Researcher: The target is a bacterial DUF3850 domain-containing protein: MIHQLKVLPDYYQAVIDRRKTFEIRKNDRDFQVGDLVILKEFDGAEFTKRNAKAQITYICDYAQSEDYVVFSIKLIEIGSGRECQNVLT

The starting minibinder is: SEPEREMRRAARNVARAAREAEDGDYEGVIRALSAFFAKWAEFDIPGELARRIMREAFEREPGVPPELIENVFLNLDQFTRLRQQ

Co-folded model of the target and the binder:
């Protein structure tokens, strides 16, 4: 499954810098380990055209509220969906 | 108060998990952090209080890599914003 998620610029920058590797999201879709997420930078009014692709590597389902989910991600590509550069770490 | 006491316990669990984490193995931190967020949501804690509680927990747990602490607080900030929407 591929999920598209809006990310504010400060968090987007932290993700591509690998300072932010955990995500907290509303539990409003079926996130599963191995799913792809497209992080689309959104400044609150419009998309900035920066995108990153990552893969969900672990999801915690212990003691979670039913409204929120925490998962880890590993970067795959940075850039727009058509011009993404591969990132391996 | 009982909610605050539970929040402090959950935050200490995050800080201890972060200290015990080995490089590249943060499942314990994510589990503890999930429990902290669940209590935060259940008790509807103000974001500034939740951040203060977590800061105090890390102050009591020396030896945690600063980058892991930053990772945790970025997620607290993100959670605060999710709850406002």
């Amino acid at each position: 499954m591929i999920h598209q998620l809006k990310v504010l610029p400060d968090y987007y920058q932290a993700v591509i810098d690998r300072r932010k590797t955990f995500e907290i999201r509303k539990n409003d879709r079926d996130f599963q380990v191995g799913d792809l997420v497209i992080l689309k930078e959104f400044d609150g009014a419009e998309f900035t055209k920066r995108n990153a692709k990552a893969q969900i590597t672990y999801i915690c389902d212990y003691a979670q509220s039913e409204d929120y989910v925490v998962f880890s991600i590993k970067l795959i590509e940075i850039g727009s969906g058509r011009e993404c550069q591969n990132v391996l770490t | 108060s009982e909610p605050e006491r539970e929040m402090r316990r959950a935050a200490r669990n995050v800080a201890r998990a972060a200290r015990e984490a080995e490089d590249g193995d943060y499942e314990g931190v994510i589990r503890a952090l999930s429990a902290f967020f669940a209590k935060w949501a259940e008790f509807d804690i103000p974001g500034e209080l939740a951040r203060r509680i977590m800061r105090e927990a890390f102050e009591r747990e020396p030896g945690v890599p600063p980058e892991l602490i930053e990772n945790v607080f970025l997620n607290l900030d993100q959670f605060t914003r999710l709850r406002q929407q």

Every structure and binding outcome here is computed, with nothing measured. What does L74R+D77E+Q85N do to the binder?

Modeller: It is computed to be strongly unfavorable. In the binder's fourth helix, L74 lies against the target's Y11 and K20. Arginine leaves Y11 and brings a positive charge near target R19, a plausible source of repulsion. Binder E77 rests on Y11, while position 85 still only grazes the target. The starting design remains the incumbent.

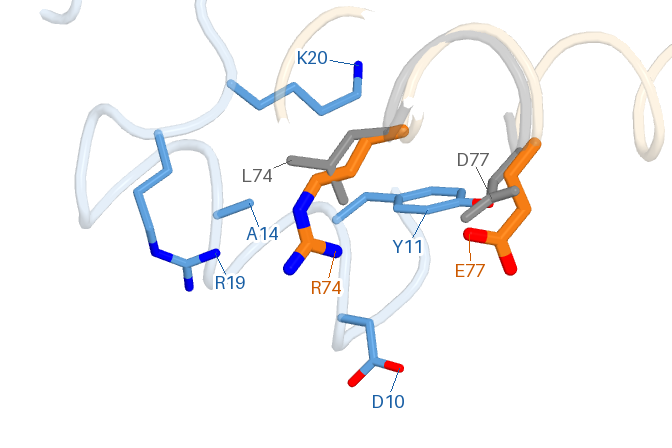
L74R and D77E near target Y11, A14, R19 and K20, with old side chains gray, new ones orange and target residues blue. Throughout, dashed lines are the polar contacts of just the one model drawn; the text counts only contacts that most of the models share.

Researcher: What about F37G+A38H+L82F?

Modeller: That round is computed to be unfavorable. F37, on the binder's second helix, covers the target's strand residues I24 and V70, and glycine has no side chain to replace it. Binder F82 also misses I24, which leucine reaches. Binder H38 gains a backbone hydrogen bond with target Y62, apparently too little to repay the lost hydrophobic packing.

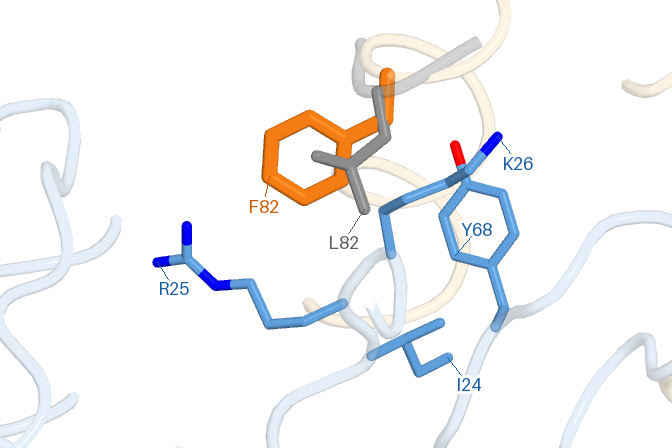
L82F beside target I24, R25 and Y68.

Researcher: And R31K+E70A+L82A?

Modeller: The combination is computed to be unfavorable. The binder's shorter K31 keeps target C60 but loses arginine's hydrogen bond to Y58 and contact with Y62. Binder A70 cannot form the salt bridge to target R19, and A82 lets go of target I24, R25 and Y68. Any of these losses could be responsible.

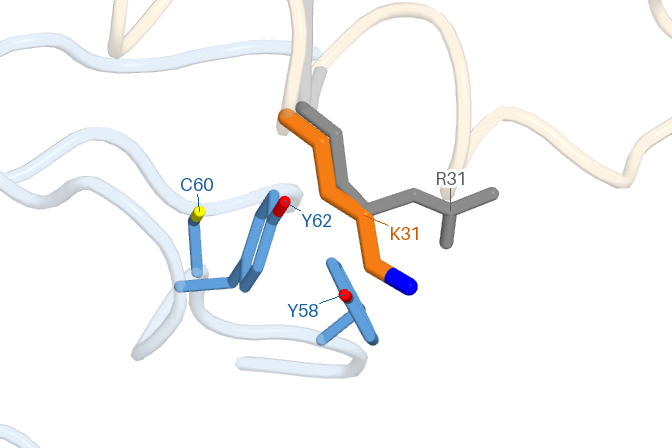
R31K with target Y58, C60 and Y62.

Researcher: How does A41K+R81H fare?

Modeller: This pair is computed to be favorable and becomes the incumbent. Binder A41 has no steady contact, whereas lysine reaches the target's Y68 and forms a salt bridge with its loop residue D67. Binder H81 retains the hydrogen bond to target Y11, though it loses L8 here. The new charge pair is a likely explanation, but neither swap appears alone.

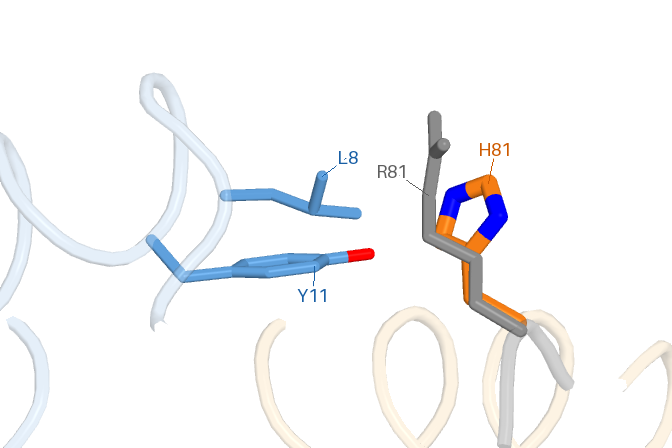
R81H next to target L8 and Y11.

Researcher: What happens with I30A+S34A+H81R?

Modeller: The effect is computed to be very unfavorable. Binder I30 spans the target's F22, Y58, V70 and S72, and alanine reaches only F22 and Y58. Binder A34 trades target Y62 for V70, while R81 regains L8. Binder N75 also loses its hydrogen bond to the target's F22 backbone. An underfilled hydrophobic patch may be the problem.

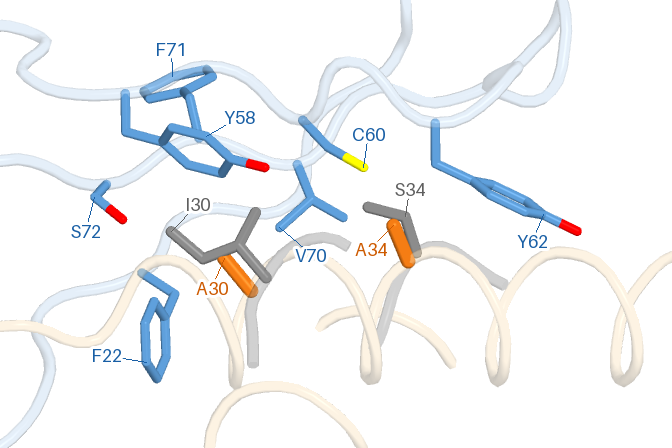
I30A and S34A facing target F22, Y58, C60, Y62 and V70.

Researcher: What comes of L33F+L74Q?

Modeller: Those swaps are computed to be markedly unfavorable. Binder F33 reaches target F22 and I24, but the binder's Y26 and V29 come off F22, so the larger ring may displace its neighbors. Binder Q74 keeps target A14 and K20 but loses R19, and puts a polar amide where leucine offers a nonpolar surface.

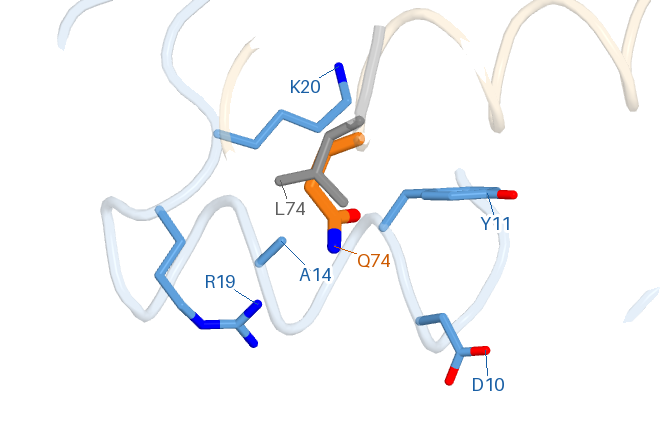
L74Q among target Y11, A14, R19 and K20.

Researcher: How about E27K+D77N+F79I?

Modeller: Together they are computed to be strongly unfavorable. Each position keeps its target partners: 27 with Y58, 77 with Y11, and 79 with I24 and Y68. Binder V29 and L68 leave target F22 as L33 joins it, but the contacts don't explain so large a setback.

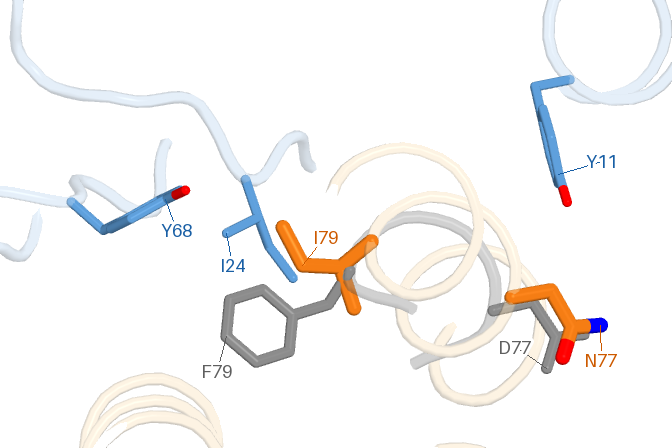
F79I and D77N with target Y11, I24 and Y68.

Researcher: And N75K+D77Y+Q78I?

Modeller: This set is computed to be severely unfavorable, and the complex has no reliable predicted arrangement. In the incumbent, binder N75 hydrogen-bonds to target K20 and the F22 backbone, and Q78 to target K20, E23 and the I24 backbone. Isoleucine's side chain cannot make such bonds, and lysine might repel K20. Where these residues or Y77 would settle is unknown.

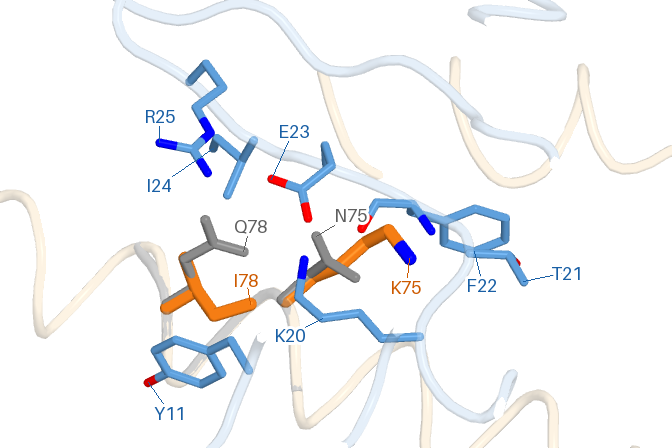
Q78I and N75K, laid onto the earlier design's pose, near target K20, F22, E23 and I24.

Researcher: What does G28A+E42R+R83L do?

Modeller: It is computed to be favorable, so all three swaps join the incumbent. Binder L83 rests against the ring of target Y68, which arginine only brushes. Positions 28 and 42 make no steady target contact before or after, although alanine generally suits a helix better than glycine. Added packing or a steadier helix could each contribute.

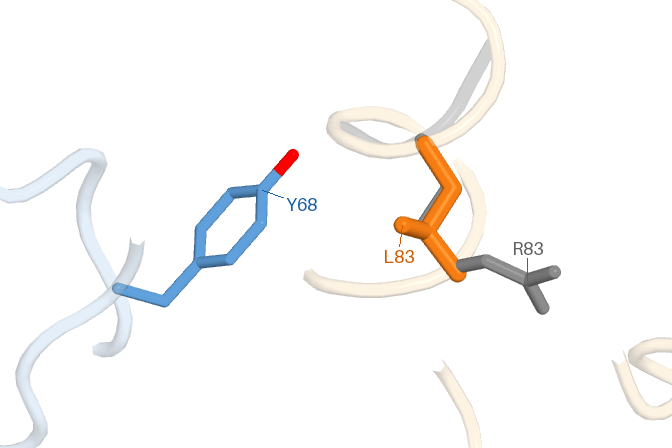
R83L beside target Y68.

Researcher: What is the prediction for I30L+S34E+F37L?

Modeller: The round is computed to be unfavorable. Binder L30 keeps isoleucine's partners, E34 adds target Y62 and V70, and L37 trades V70 for Y68. However, the binder's R31 loses its hydrogen bond to target Y58, and N75 its bond to the I24 backbone. The altered shapes may seat the helices less well.

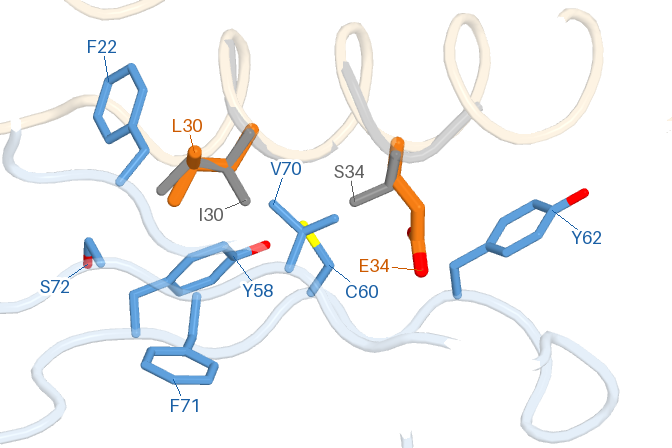
I30L and S34E against target F22, Y58, C60, Y62 and V70.

Researcher: How does I30Y+V72M+L74V compare?

Modeller: Against the incumbent, it is computed to be unfavorable. Binder Y30 touches the same residues as isoleucine, and M72 gains target F22. Yet binder Y26 and V29 leave F22 and R31 loses its bond to target Y58, perhaps because tyrosine crowds them. The smaller V74 keeps only target K20, giving up Y11, A14 and R19.

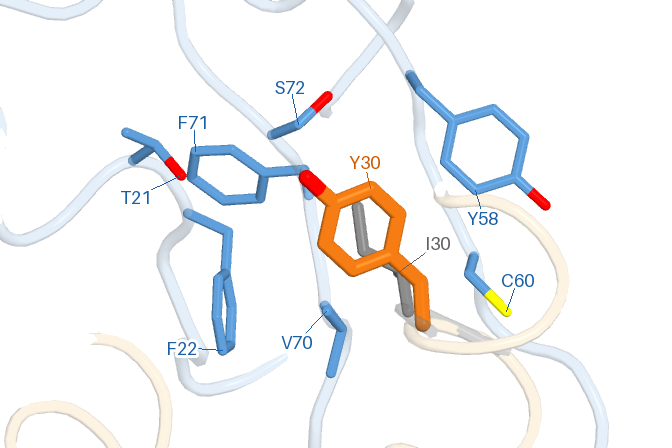
I30Y with target F22, Y58, V70 and S72.

Researcher: What about L74Y+L83Y?

Modeller: The pair is computed to be highly unfavorable. Binder Y74 hydrogen-bonds to target R19 and still meets Y11, A14 and K20, but binder N71 and N75 lose hydrogen bonds to the target's F22 backbone and K20, respectively. Binder Y83 and K41 both part from target Y68. The bulky rings may shift the fourth helix.

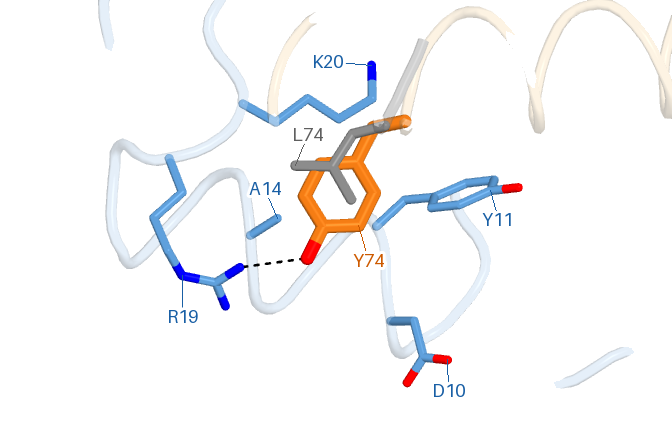
L74Y near target Y11, A14, R19 and K20.

Researcher: And K39Y+L74F+Q78A?

Modeller: That is computed to be strongly unfavorable. Binder position 39 stays clear of the target, and F74 keeps leucine's partners. Binder A78 abandons glutamine's hydrogen bonds to target Y11, K20, E23 and I24. Losing that network is the most visible cause, though phenylalanine may also fit poorly.

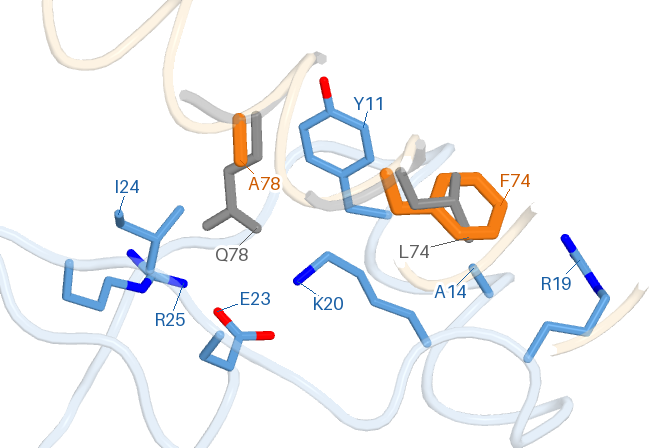
L74F and Q78A with target Y11, K20, E23 and I24.

Researcher: What follows from I30V+I53A+H81R?

Modeller: The change is computed to be roughly neutral, and the incumbent stays. Binder V30 loses target S72 but holds F22, Y58 and V70, so a similarly branched side chain seems tolerated. Position 53, in the binder's third helix, is off the interface. Binder R81 matches histidine's contacts with target L8 and Y11, hinting that the earlier gain owes more to K41.

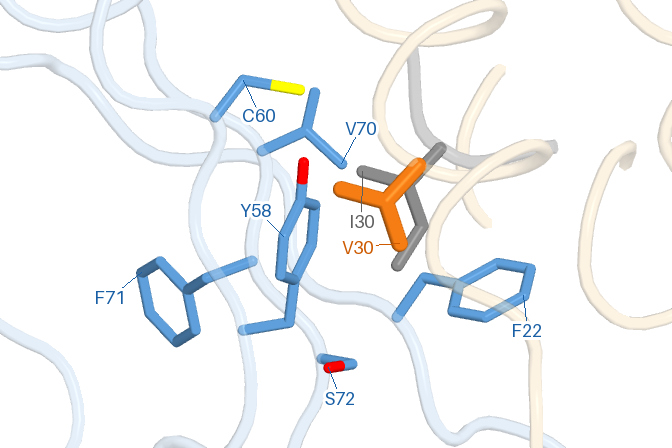
I30V facing target F22, Y58, V70 and S72.

Researcher: How does V29I+R42K+Q78M turn out?

Modeller: It is computed to be very unfavorable. Binder I29 stays on target F22, and position 42 remains out of contact. Binder M78 lies against target Y11, I24 and R25 but makes none of glutamine's hydrogen bonds. Similar length apparently cannot replace an amide that both donates and accepts them, consistent with the alanine and isoleucine rounds.

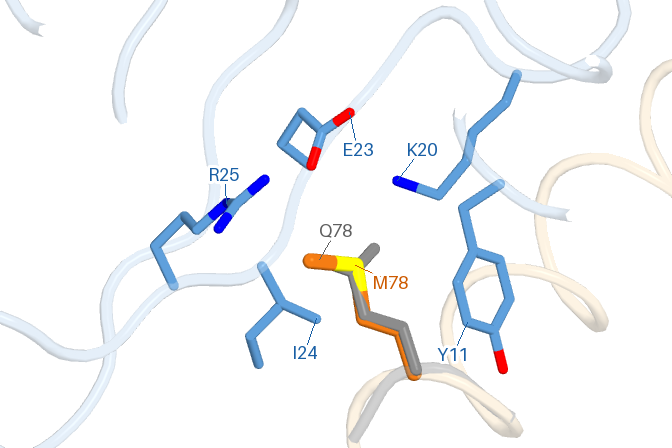
Q78M among target Y11, K20, E23, I24 and R25.

Researcher: What does E27N+V72I+N75I do?

Modeller: These swaps are computed to be favorable and enter the incumbent. Binder N27 stays on target Y58, while I72 and L33 now press against target F22. Binder I75 gives up asparagine's hydrogen bonds and lies along the target's F22, E23 and I24. Fuller hydrophobic cover of F22 may outweigh the lost bonds, though no swap is isolated.

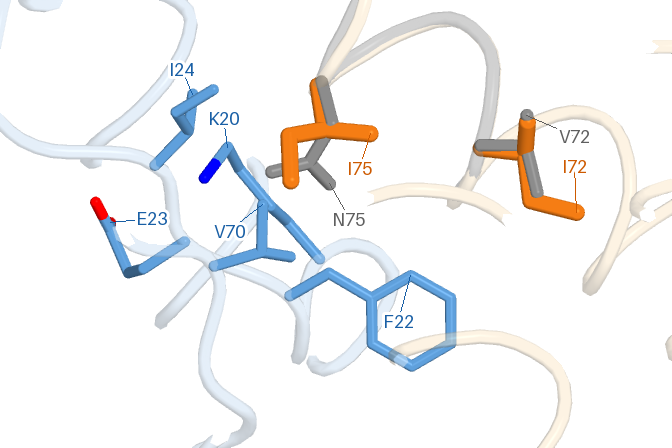
N75I and V72I beside target F22, E23 and I24.

Researcher: Which design is best overall?

Modeller: The present incumbent, which is computed to be far more favorable than the start and has a confidently predicted interface. It carries E27N+G28A+A41K+E42R+V72I+N75I+R81H+R83L, giving: SEPEREMRRAARNVARAAREAEDGDYNAVIRALSAFFAKWKRFDIPGELARRIMREAFEREPGVPPELIENIFLILDQFTHLLQQ

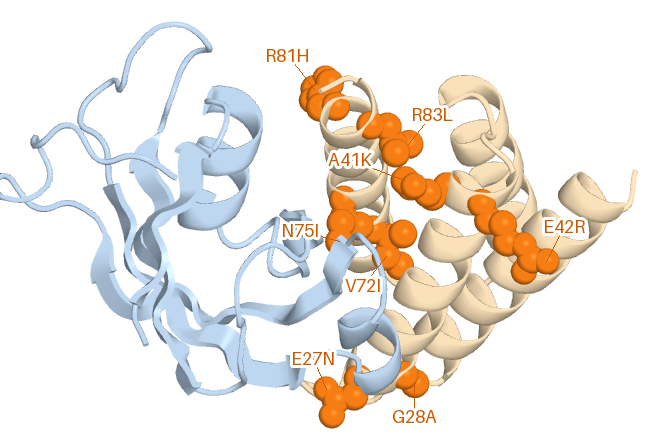
The final complex, with the target pale blue, the binder pale orange and side chains that differ from the start as orange spheres.

Researcher: What does this target want from a binder?

Modeller: The predictions favor hydrophobic cover of the target's strands by the binder's second and fourth helices, though grouped swaps leave each position's role an inference. Binder Y26, V29, I30, L33, L68, I72 and I75 surround target F22, with isoleucine or valine preferred at 30. Binder F37, F79 and L82 cover target I24, and L83 joins F79 and L82 on target Y68.

They also favor well-placed polar groups: binder Q78 bonding to target K20, E23 and the I24 backbone, N71 to T21, R31 to Y58, and histidine or arginine at 81 to Y11. Salt bridges pair binder E70 with target R19 and binder K41 with target D67.

The swaps to avoid are those that remove the amide at 78, strip the side chains at 30, 37 or 82, or put aromatic rings at 30 or 33. At 74 the predictions favor leucine, since charged, polar, smaller and aromatic replacements all appear only in rounds computed to be unfavorable.